Mutating an antibody Fv against a thioredoxin family protein

The target is a thioredoxin family protein from Actinomycetes.

Target sequence: MVQVLVLYFASCPNWPEAGRRVRHALDQVGHPETAVTFVPVETDAEAAALGLRGSPTITVDGEDLFPAVLPPAGLSCRIYPTTSGPAGVPDLPDLIAALRERARR

Starting antibody, with VH and VL each numbered sequentially: VH: QVQLVQSGAEVKKPGASVKVSCKASGYTSDWIVIHWVRQAPGQGLEWMGETDEELNQITYNEKFKGKATMTRDTSTSTAYMELSSLRSEDTAVYYCTIEDVLRAWLDYWGQGTLVTVSS VL: DIVMTQTPLSLSVTPGQPASISCRSSQSFSNPVSPPFIEWYLQKPGQSPKLLIYKLSKRASGVPDRFSGSGSGTGFTLKISRVEAEDVGVYYCFQNFTQPPTFGGGTKLEIK

Modelled complex:
Amino acid sequence: MVQVLVLYFASCPNWPEAGRRVRHALDQVGHPETAVTFVPVETDAEAAALGLRGSPTITVDGEDLFPAVLPPAGLSCRIYPTTSGPAGVPDLPDLIAALRERARR
Amino acid sequence: QVQLVQSGAEVKKPGASVKVSCKASGYTSDWIVIHWVRQAPGQGLEWMGETDEELNQITYNEKFKGKATMTRDTSTSTAYMELSSLRSEDTAVYYCTIEDVLRAWLDYWGQGTLVTVSS
Amino acid sequence: DIVMTQTPLSLSVTPGQPASISCRSSQSFSNPVSPPFIEWYLQKPGQSPKLLIYKLSKRASGVPDRFSGSGSGTGFTLKISRVEAEDVGVYYCFQNFTQPPTFGGGTKLEIK
Repeated sequence: MVQVLVLYFASCPNWPEAGRRVRHALDQVGHPETAVTFVPVETDAEAAALGLRGSPTITVDGEDLFPAVLPPAGLSCRIYPTTSGPAGVPDLPDLIAALRERARR
Repeated sequence: QVQLVQSGAEVKKPGASVKVSCKASGYTSDWIVIHWVRQAPGQGLEWMGETDEELNQITYNEKFKGKATMTRDTSTSTAYMELSSLRSEDTAVYYCTIEDVLRAWLDYWGQGTLVTVSS
Repeated sequence: DIVMTQTPLSLSVTPGQPASISCRSSQSFSNPVSPPFIEWYLQKPGQSPKLLIYKLSKRASGVPDRFSGSGSGTGFTLKISRVEAEDVGVYYCFQNFTQPPTFGGGTKLEIK
């Protein structure tokens, strides 16, 4: 079973929208049965252990969905490059593309 | 004060269905997940599934797919679990419980609903 | 599914003595040196379960400091430094990190 996590630091505001977009993207790529699971991360030790590379971090089976530009592990707010500029969450098309690329592997 | 109040005990015959309700009140979190947990007589706790209204996401334990149907009515803050095609093995106490997404743990439990299936 | 195996199945303890309950997961969660999100519940006779420990080692509100949780990798432990009469019941470990969430089989604690 595919494991999809949204790792987050509560003081960063973008994890709710990240969860909604990941749910939407999973539905669009044909995985409506795959749960989106939120994982709160509160300490630097937890961030290192769980792979939180700024909040939110989205993982599929333990791997960061956006590995090409990984920020350092830590309790910071993550910035994703998107076609409409830097944002606190990936755009829906980028999520869909990343999920489809992950499925090809 | 967070409260989860469940519907009362039910006695059913094999083949019937039952719908257990769980009314949640007093919580301050904007994002909660309602879990259902069963406990057969003399046995341990068994996770049945969860509902997340914010994501419109229902996740079932594979064991209970086709047996249980979980729904929520946000206008009354009430979660429901319907069990279909009841058999004697479905005799159990059924609990609802809340997970606060920010805190990610089962924090408050309903009082439990005993469902007895007997011929 | 991750199977959570508790030992012992039952435990009889003289009041004032320590108790230790083990919980083992069938597989590692993410990192063997990092604590996973493990919870412990106590179900007293005739009651709903109540949360004792969350995030491996954090005590829930109102839980006495004689309860502590620890562990790493696949092995997790609930310790009671001095058992009291009100500690009677069944203890469950729980993981809600890997879908589906799973309970351990329970450990019954009794006073000897």

Every structure and outcome here is a computed prediction, with nothing measured in a lab.

1. VH Leu55 in CDR-H2 nestles among target Gly19, Arg20, Arg23, Val36 and Phe38, while VL Ser34 in CDR-L1 touches target Ala49. Is VH Leu55Tyr + VL Ser34Asp expected to enhance binding? Prediction: No, it sharply reduces binding, so the starting antibody remains the working design. The variant cannot be placed reliably on the target. Tyrosine may crowd the site, or aspartate's charge may sit poorly beside alanine.

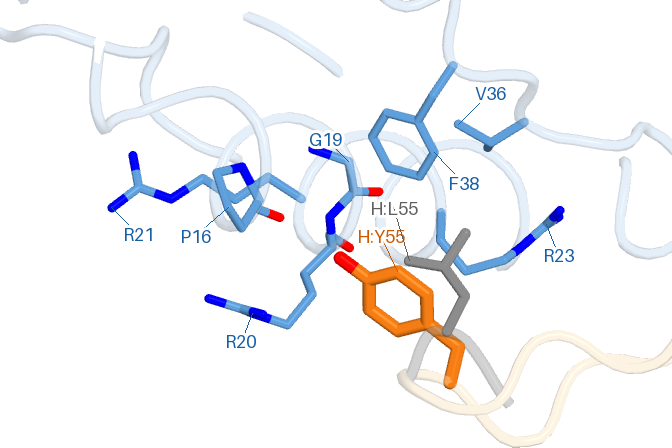
VH Leu55Tyr overlaid on the earlier pose, with the old side chain gray, the new one orange, and target residues including Arg20, Arg23 and Phe38 blue. These views use one predicted model apiece and draw its polar contacts as dashes; a bond that most other predictions lack is treated as absent in the text.

2. VL Lys55 in CDR-L2 forms salt bridges with target Glu42 and Glu46. Is VL Lys55Thr predicted to improve on the working design? Prediction: No, a large step backward, and it is dropped. No dependable arrangement emerges, plausibly because short, neutral threonine cannot pair with the glutamates as lysine does.

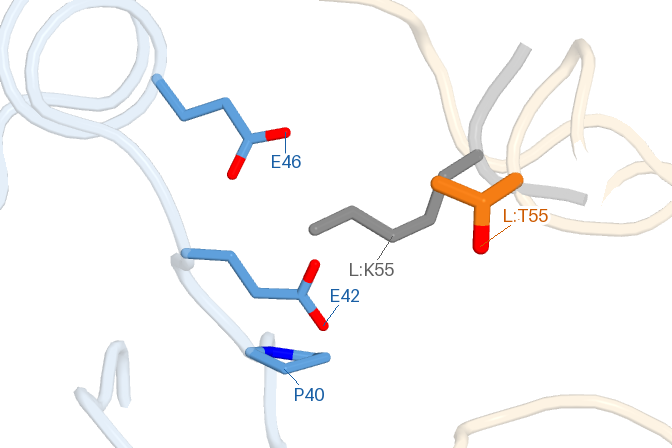
VL Lys55Thr with target Pro40, Glu42 and Glu46.

3. VH Leu55 lies between a target helix and the strand carrying Phe38, whereas VH Arg103 in CDR-H3 has no consistent partner. Where does VH Leu55Tyr + VH Arg103Val fall in modelled binding: stronger, weaker or unchanged? Prediction: Much weaker, and neither mutation is kept. The new contacts are uncertain. Tyrosine features in both this design and design 1, making its bulk a suspect, though neither tests it alone.

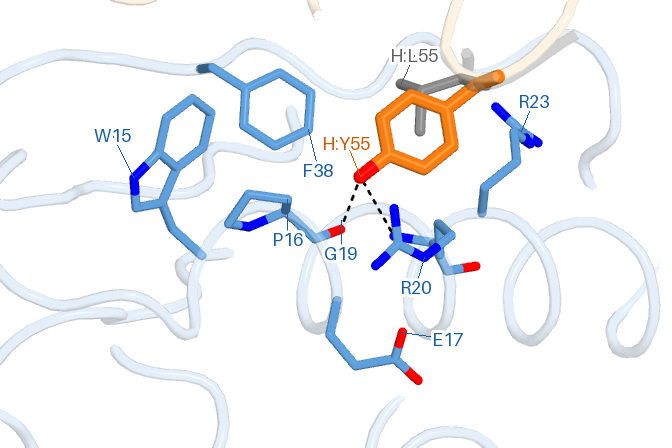
VH Leu55Tyr with target Trp15, Arg20, Arg23 and Phe38.

4. VL Ser30 in CDR-L1 makes no lasting contact, unlike VH Leu55 with its nest beside target Phe38. Would VH Leu55Val + VL Ser30Tyr tighten or loosen the predicted grip? Prediction: Loosen it, so the working design stands. The complex is too uncertain to read. Valine may fall short of surfaces leucine reaches, but the VL tyrosine could also contribute.

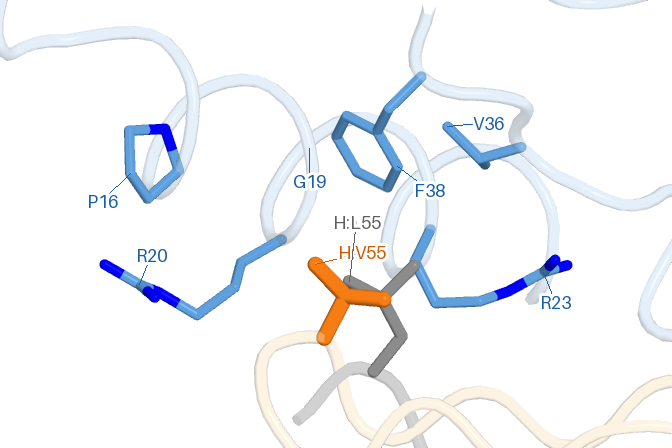
VH Leu55Val with target Arg20, Arg23, Val36 and Phe38.

5. VH Leu102 in CDR-H3 rests against target Tyr8 and Trp15. Would VH Leu102Asn be expected to hurt how the antibody sticks? Prediction: Yes, badly, and it is discarded. The variant finds no convincing placement. Asparagine is near leucine in size, but its polar amide probably makes a poor cover for these aromatic rings.

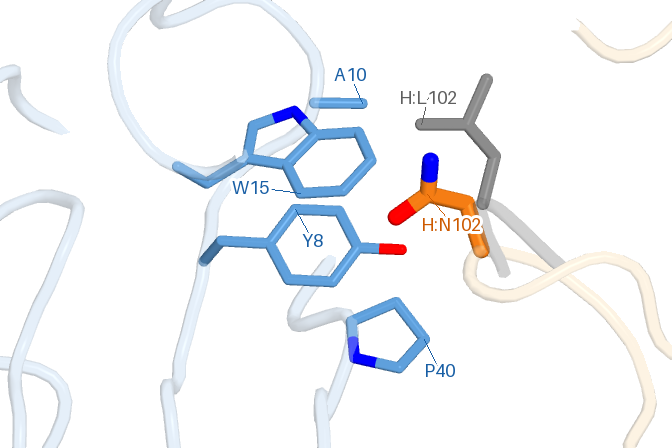
VH Leu102Asn overlaid on the earlier pose, with target Tyr8, Ala10, Trp15 and Pro40.

6. VH Glu54 in CDR-H2 grazes target Arg20. VH Val101 in CDR-H3 meets target Trp15 and Phe38, and its backbone hydrogen-bonds to target Tyr8. Does VH Glu54Asp + VH Val101Met enhance modelled binding? Prediction: No, it greatly reduces binding, and both are left behind. With the geometry unresolved, one guess is that methionine is too long for valine's niche, though the shorter acid may matter too.

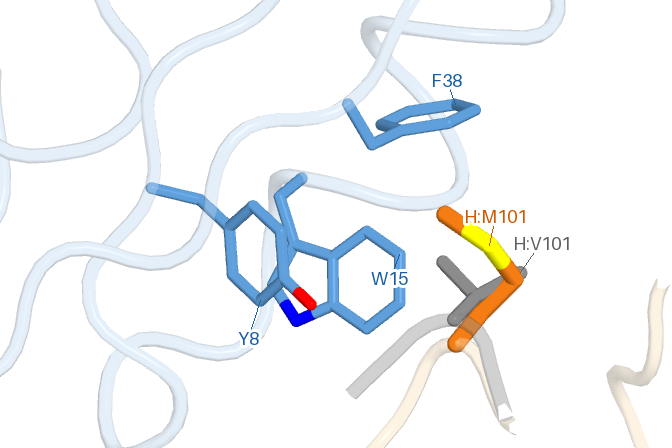
VH Val101Met with target Tyr8, Trp15 and Phe38.

7. VH Leu102 covers target Tyr8 and Trp15, and VL Thr98 in CDR-L3 just reaches target Gln3. Is VH Leu102Phe + VL Thr98Ile a predicted improvement? Prediction: No, roughly equal, so neither is adopted. Phenylalanine retains the Trp15 contact and makes a backbone hydrogen bond to Tyr8, while isoleucine leans on Gln3. An aromatic ring seems an acceptable substitute for leucine in this pairing.

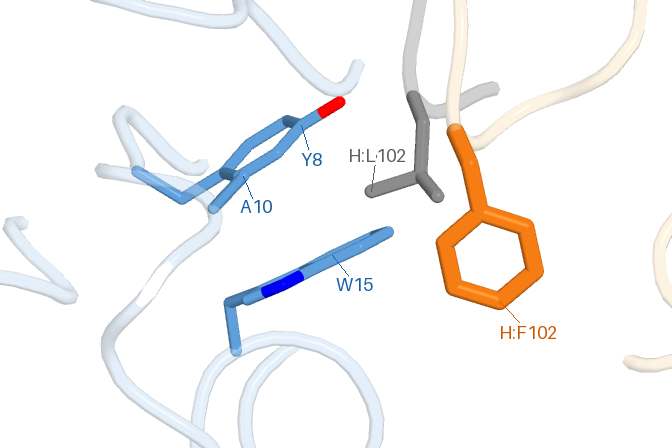
VH Leu102Phe with target Tyr8, Ala10 and Trp15.

8. VH Trp31 in CDR-H1 spans target Trp15, Pro16 and Phe38. VH Gln57 in CDR-H2 touches target Ala35 and hydrogen-bonds to target Arg23 and the Val36 backbone. Is VH Trp31Val + VH Gln57Ile computed to be a stronger binder, a weaker one or no different? Prediction: A far weaker binder, which is set aside. Its contacts cannot be trusted. Losing the broad ring, the hydrogen-bonding amide or both could be responsible.

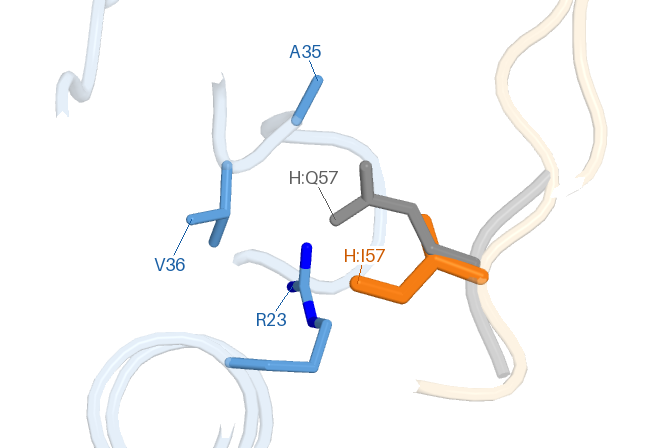
VH Gln57Ile overlaid on the earlier pose, with target Arg23, Ala35 and Val36.

9. VH Leu102 contacts target Tyr8 and Trp15. VL Gln99 in CDR-L3 touches target Ala35 and makes a backbone hydrogen bond to target Gln3. Would VH Leu102Arg + VL Gln99Pro tighten or loosen the modelled grip? Prediction: Tighten it, and both enter the working design. Arginine lies against Trp15, and proline against Gln3 without the former hydrogen bond. Arginine's long, cationic side chain may suit the ring, and proline may stiffen its loop, but their contributions cannot be separated.

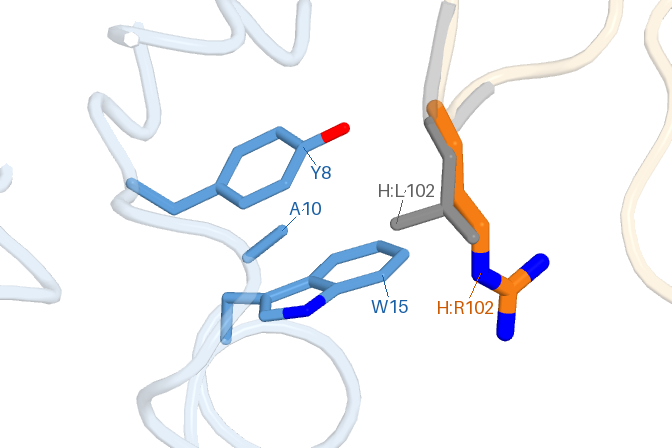
VH Leu102Arg with target Tyr8, Ala10 and Trp15.

10. VH Asp52 in CDR-H2 only brushes target Phe38. Would VH Asp52Phe hurt predicted binding? Prediction: No, it should actually help, and it joins the working design. The new ring presses against Phe38, probably a better neighbour for that nonpolar surface than a carboxylate. Elsewhere, VH Gln57 gains packing against target Arg23, and VL Asn31 against target Gly62.

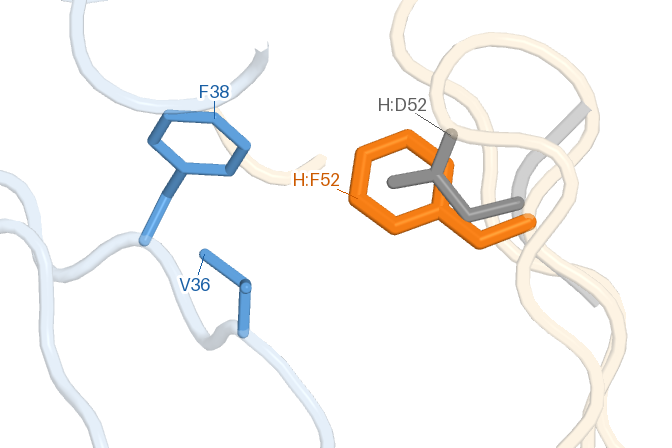
VH Asp52Phe with target Val36 and Phe38.

11. VH Arg103 now has a glancing contact with target Pro40. What does VH Arg103Ile do to computed affinity? Prediction: Leaves it about the same, so arginine stays. Isoleucine finds no regular partner, suggesting a peripheral position. VL Pro99 picks up target Met1, while VL Asn31 loses target Gly62.

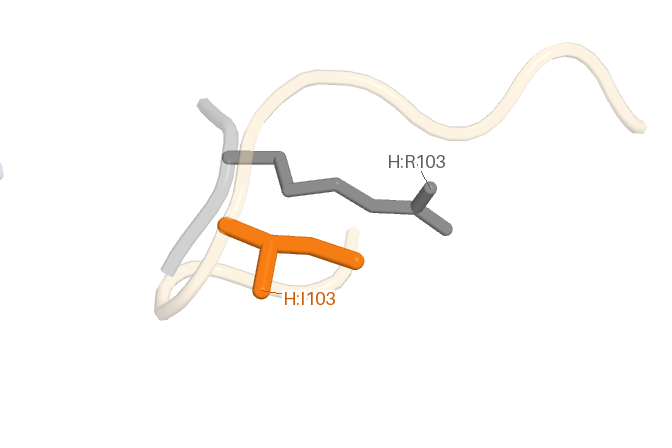
VH Arg103Ile, with no target residue near enough to draw.

12. VH Arg103 skims target Pro40, and VL Val33 in CDR-L1 lightly meets target Ala49 and Leu50. Does VH Arg103Lys + VL Val33Ile enhance predicted binding? Prediction: No, binding is essentially unaltered, and neither is retained. Lysine still skims Pro40, isoleucine has no stable contact, and VH Thr59 gains one with target Ala35. These conservative swaps probably lie too near the edge to matter.

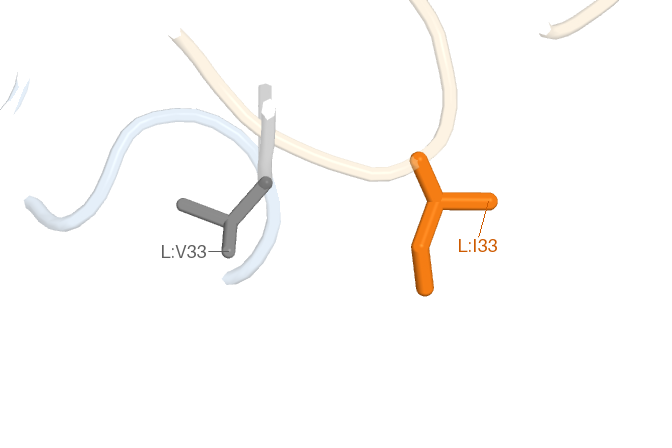
VL Val33Ile with the old antibody overlaid on the new pose and no target residue within drawing range.

13. VL Phe97 in CDR-L3 sits against target Gln3, Leu5 and Leu50, with a backbone hydrogen bond to Gln3. Is VL Phe97Ala predicted to improve on the working design? Prediction: No, a step backward, so phenylalanine stays. The hydrogen bond survives, but the ring's packing disappears and VL Phe37 also loses target Leu50. The ring likely holds a small hydrophobic cluster together.

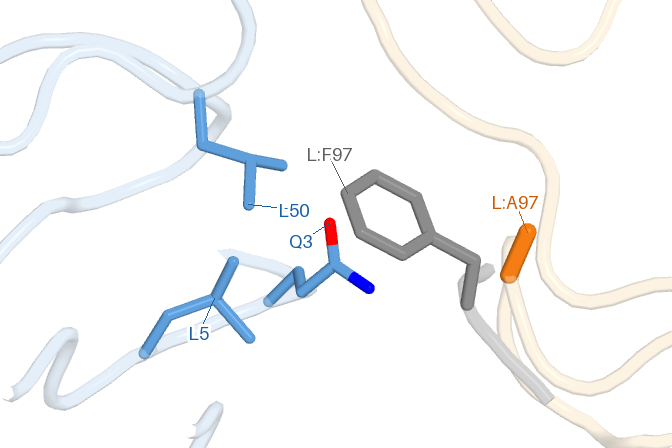
VL Phe97Ala with target Gln3, Leu5 and Leu50.

14. VL Asn31 in CDR-L1 touches Gly62 in a target loop. Which bin fits the expected binding of VL Asn31Val: stronger, weaker or no change? Prediction: No real change, and it is not carried forward. Valine instead makes faint contact with target Ala49 and Leu50, suggesting that the Gly62 contact is dispensable.

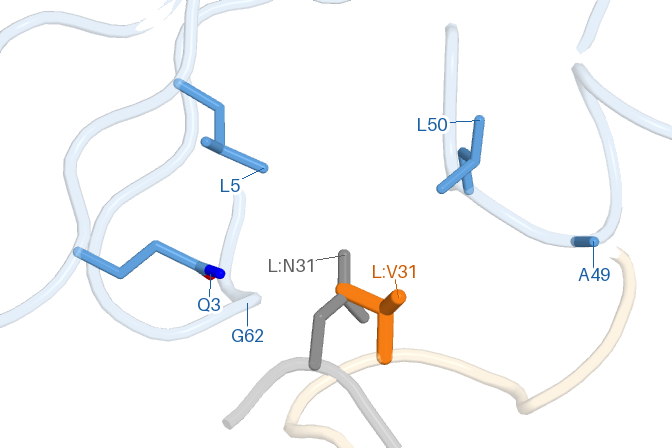
VL Asn31Val with target Ala49, Leu50 and Gly62.

15. VL Ser34 now scarcely reaches target Ala49. Would VL Ser34Gln tighten or loosen the predicted grip? Prediction: Neither, likely, so serine remains. The longer glutamine settles against target Ala49 and Leu50, but the cost of restraining a flexible, polar side chain may offset the added contact.

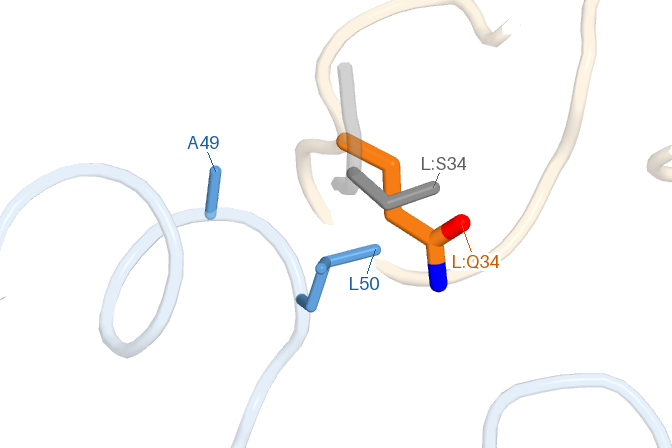
VL Ser34Gln with target Ala49 and Leu50.

The best overall is design 10, carrying VH Asp52Phe + VH Leu102Arg + VL Gln99Pro. It is predicted to be far better than the starting antibody, and its interface is modelled with confidence.

Final sequence: VH: QVQLVQSGAEVKKPGASVKVSCKASGYTSDWIVIHWVRQAPGQGLEWMGETFEELNQITYNEKFKGKATMTRDTSTSTAYMELSSLRSEDTAVYYCTIEDVRRAWLDYWGQGTLVTVSS VL: DIVMTQTPLSLSVTPGQPASISCRSSQSFSNPVSPPFIEWYLQKPGQSPKLLIYKLSKRASGVPDRFSGSGSGTGFTLKISRVEAEDVGVYYCFQNFTPPPTFGGGTKLEIK

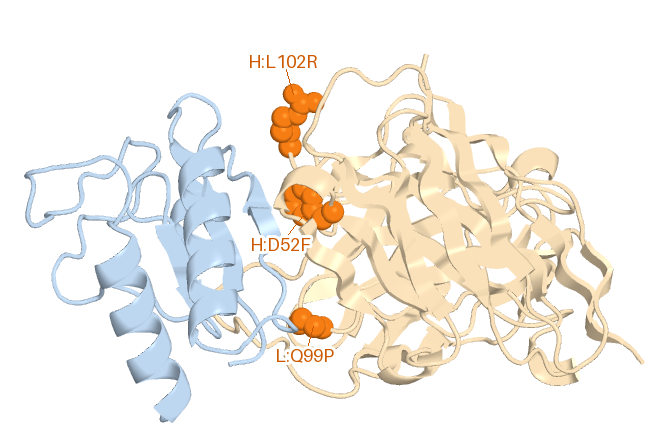
The final complex, with the target pale blue, the antibody pale orange, and VH Phe52, VH Arg102 and VL Pro99 as orange spheres.

The predictions favor covering the target's aromatic patch of Tyr8, Trp15 and Phe38. Phenylalanine at VH 52, facing target Phe38, is the one gain traced to a single mutation. VH 102 appears to need a side chain that can lie against target Trp15: leucine serves, as do phenylalanine and arginine in their respective pairs, with VH Arg102 plus VL Pro99 faring best. Keeping aromatic VH Trp31, aliphatic VH Leu55 and Val101, and hydrogen-bonding VH Gln57 also looks prudent, although that evidence comes only from double mutations.

In VL, the predictions favor positively charged Lys55 facing target Glu42 and Glu46, and the large hydrophobic ring of Phe97 against target Leu5 and Leu50. They argue against removing that charge, trimming that ring or putting a short polar residue at VH 102, and they cast doubt on tyrosine or valine at VH 55. The mutations tried on the final design at VH 103 and VL 31, 33 and 34 make little predicted difference, even when they add contact.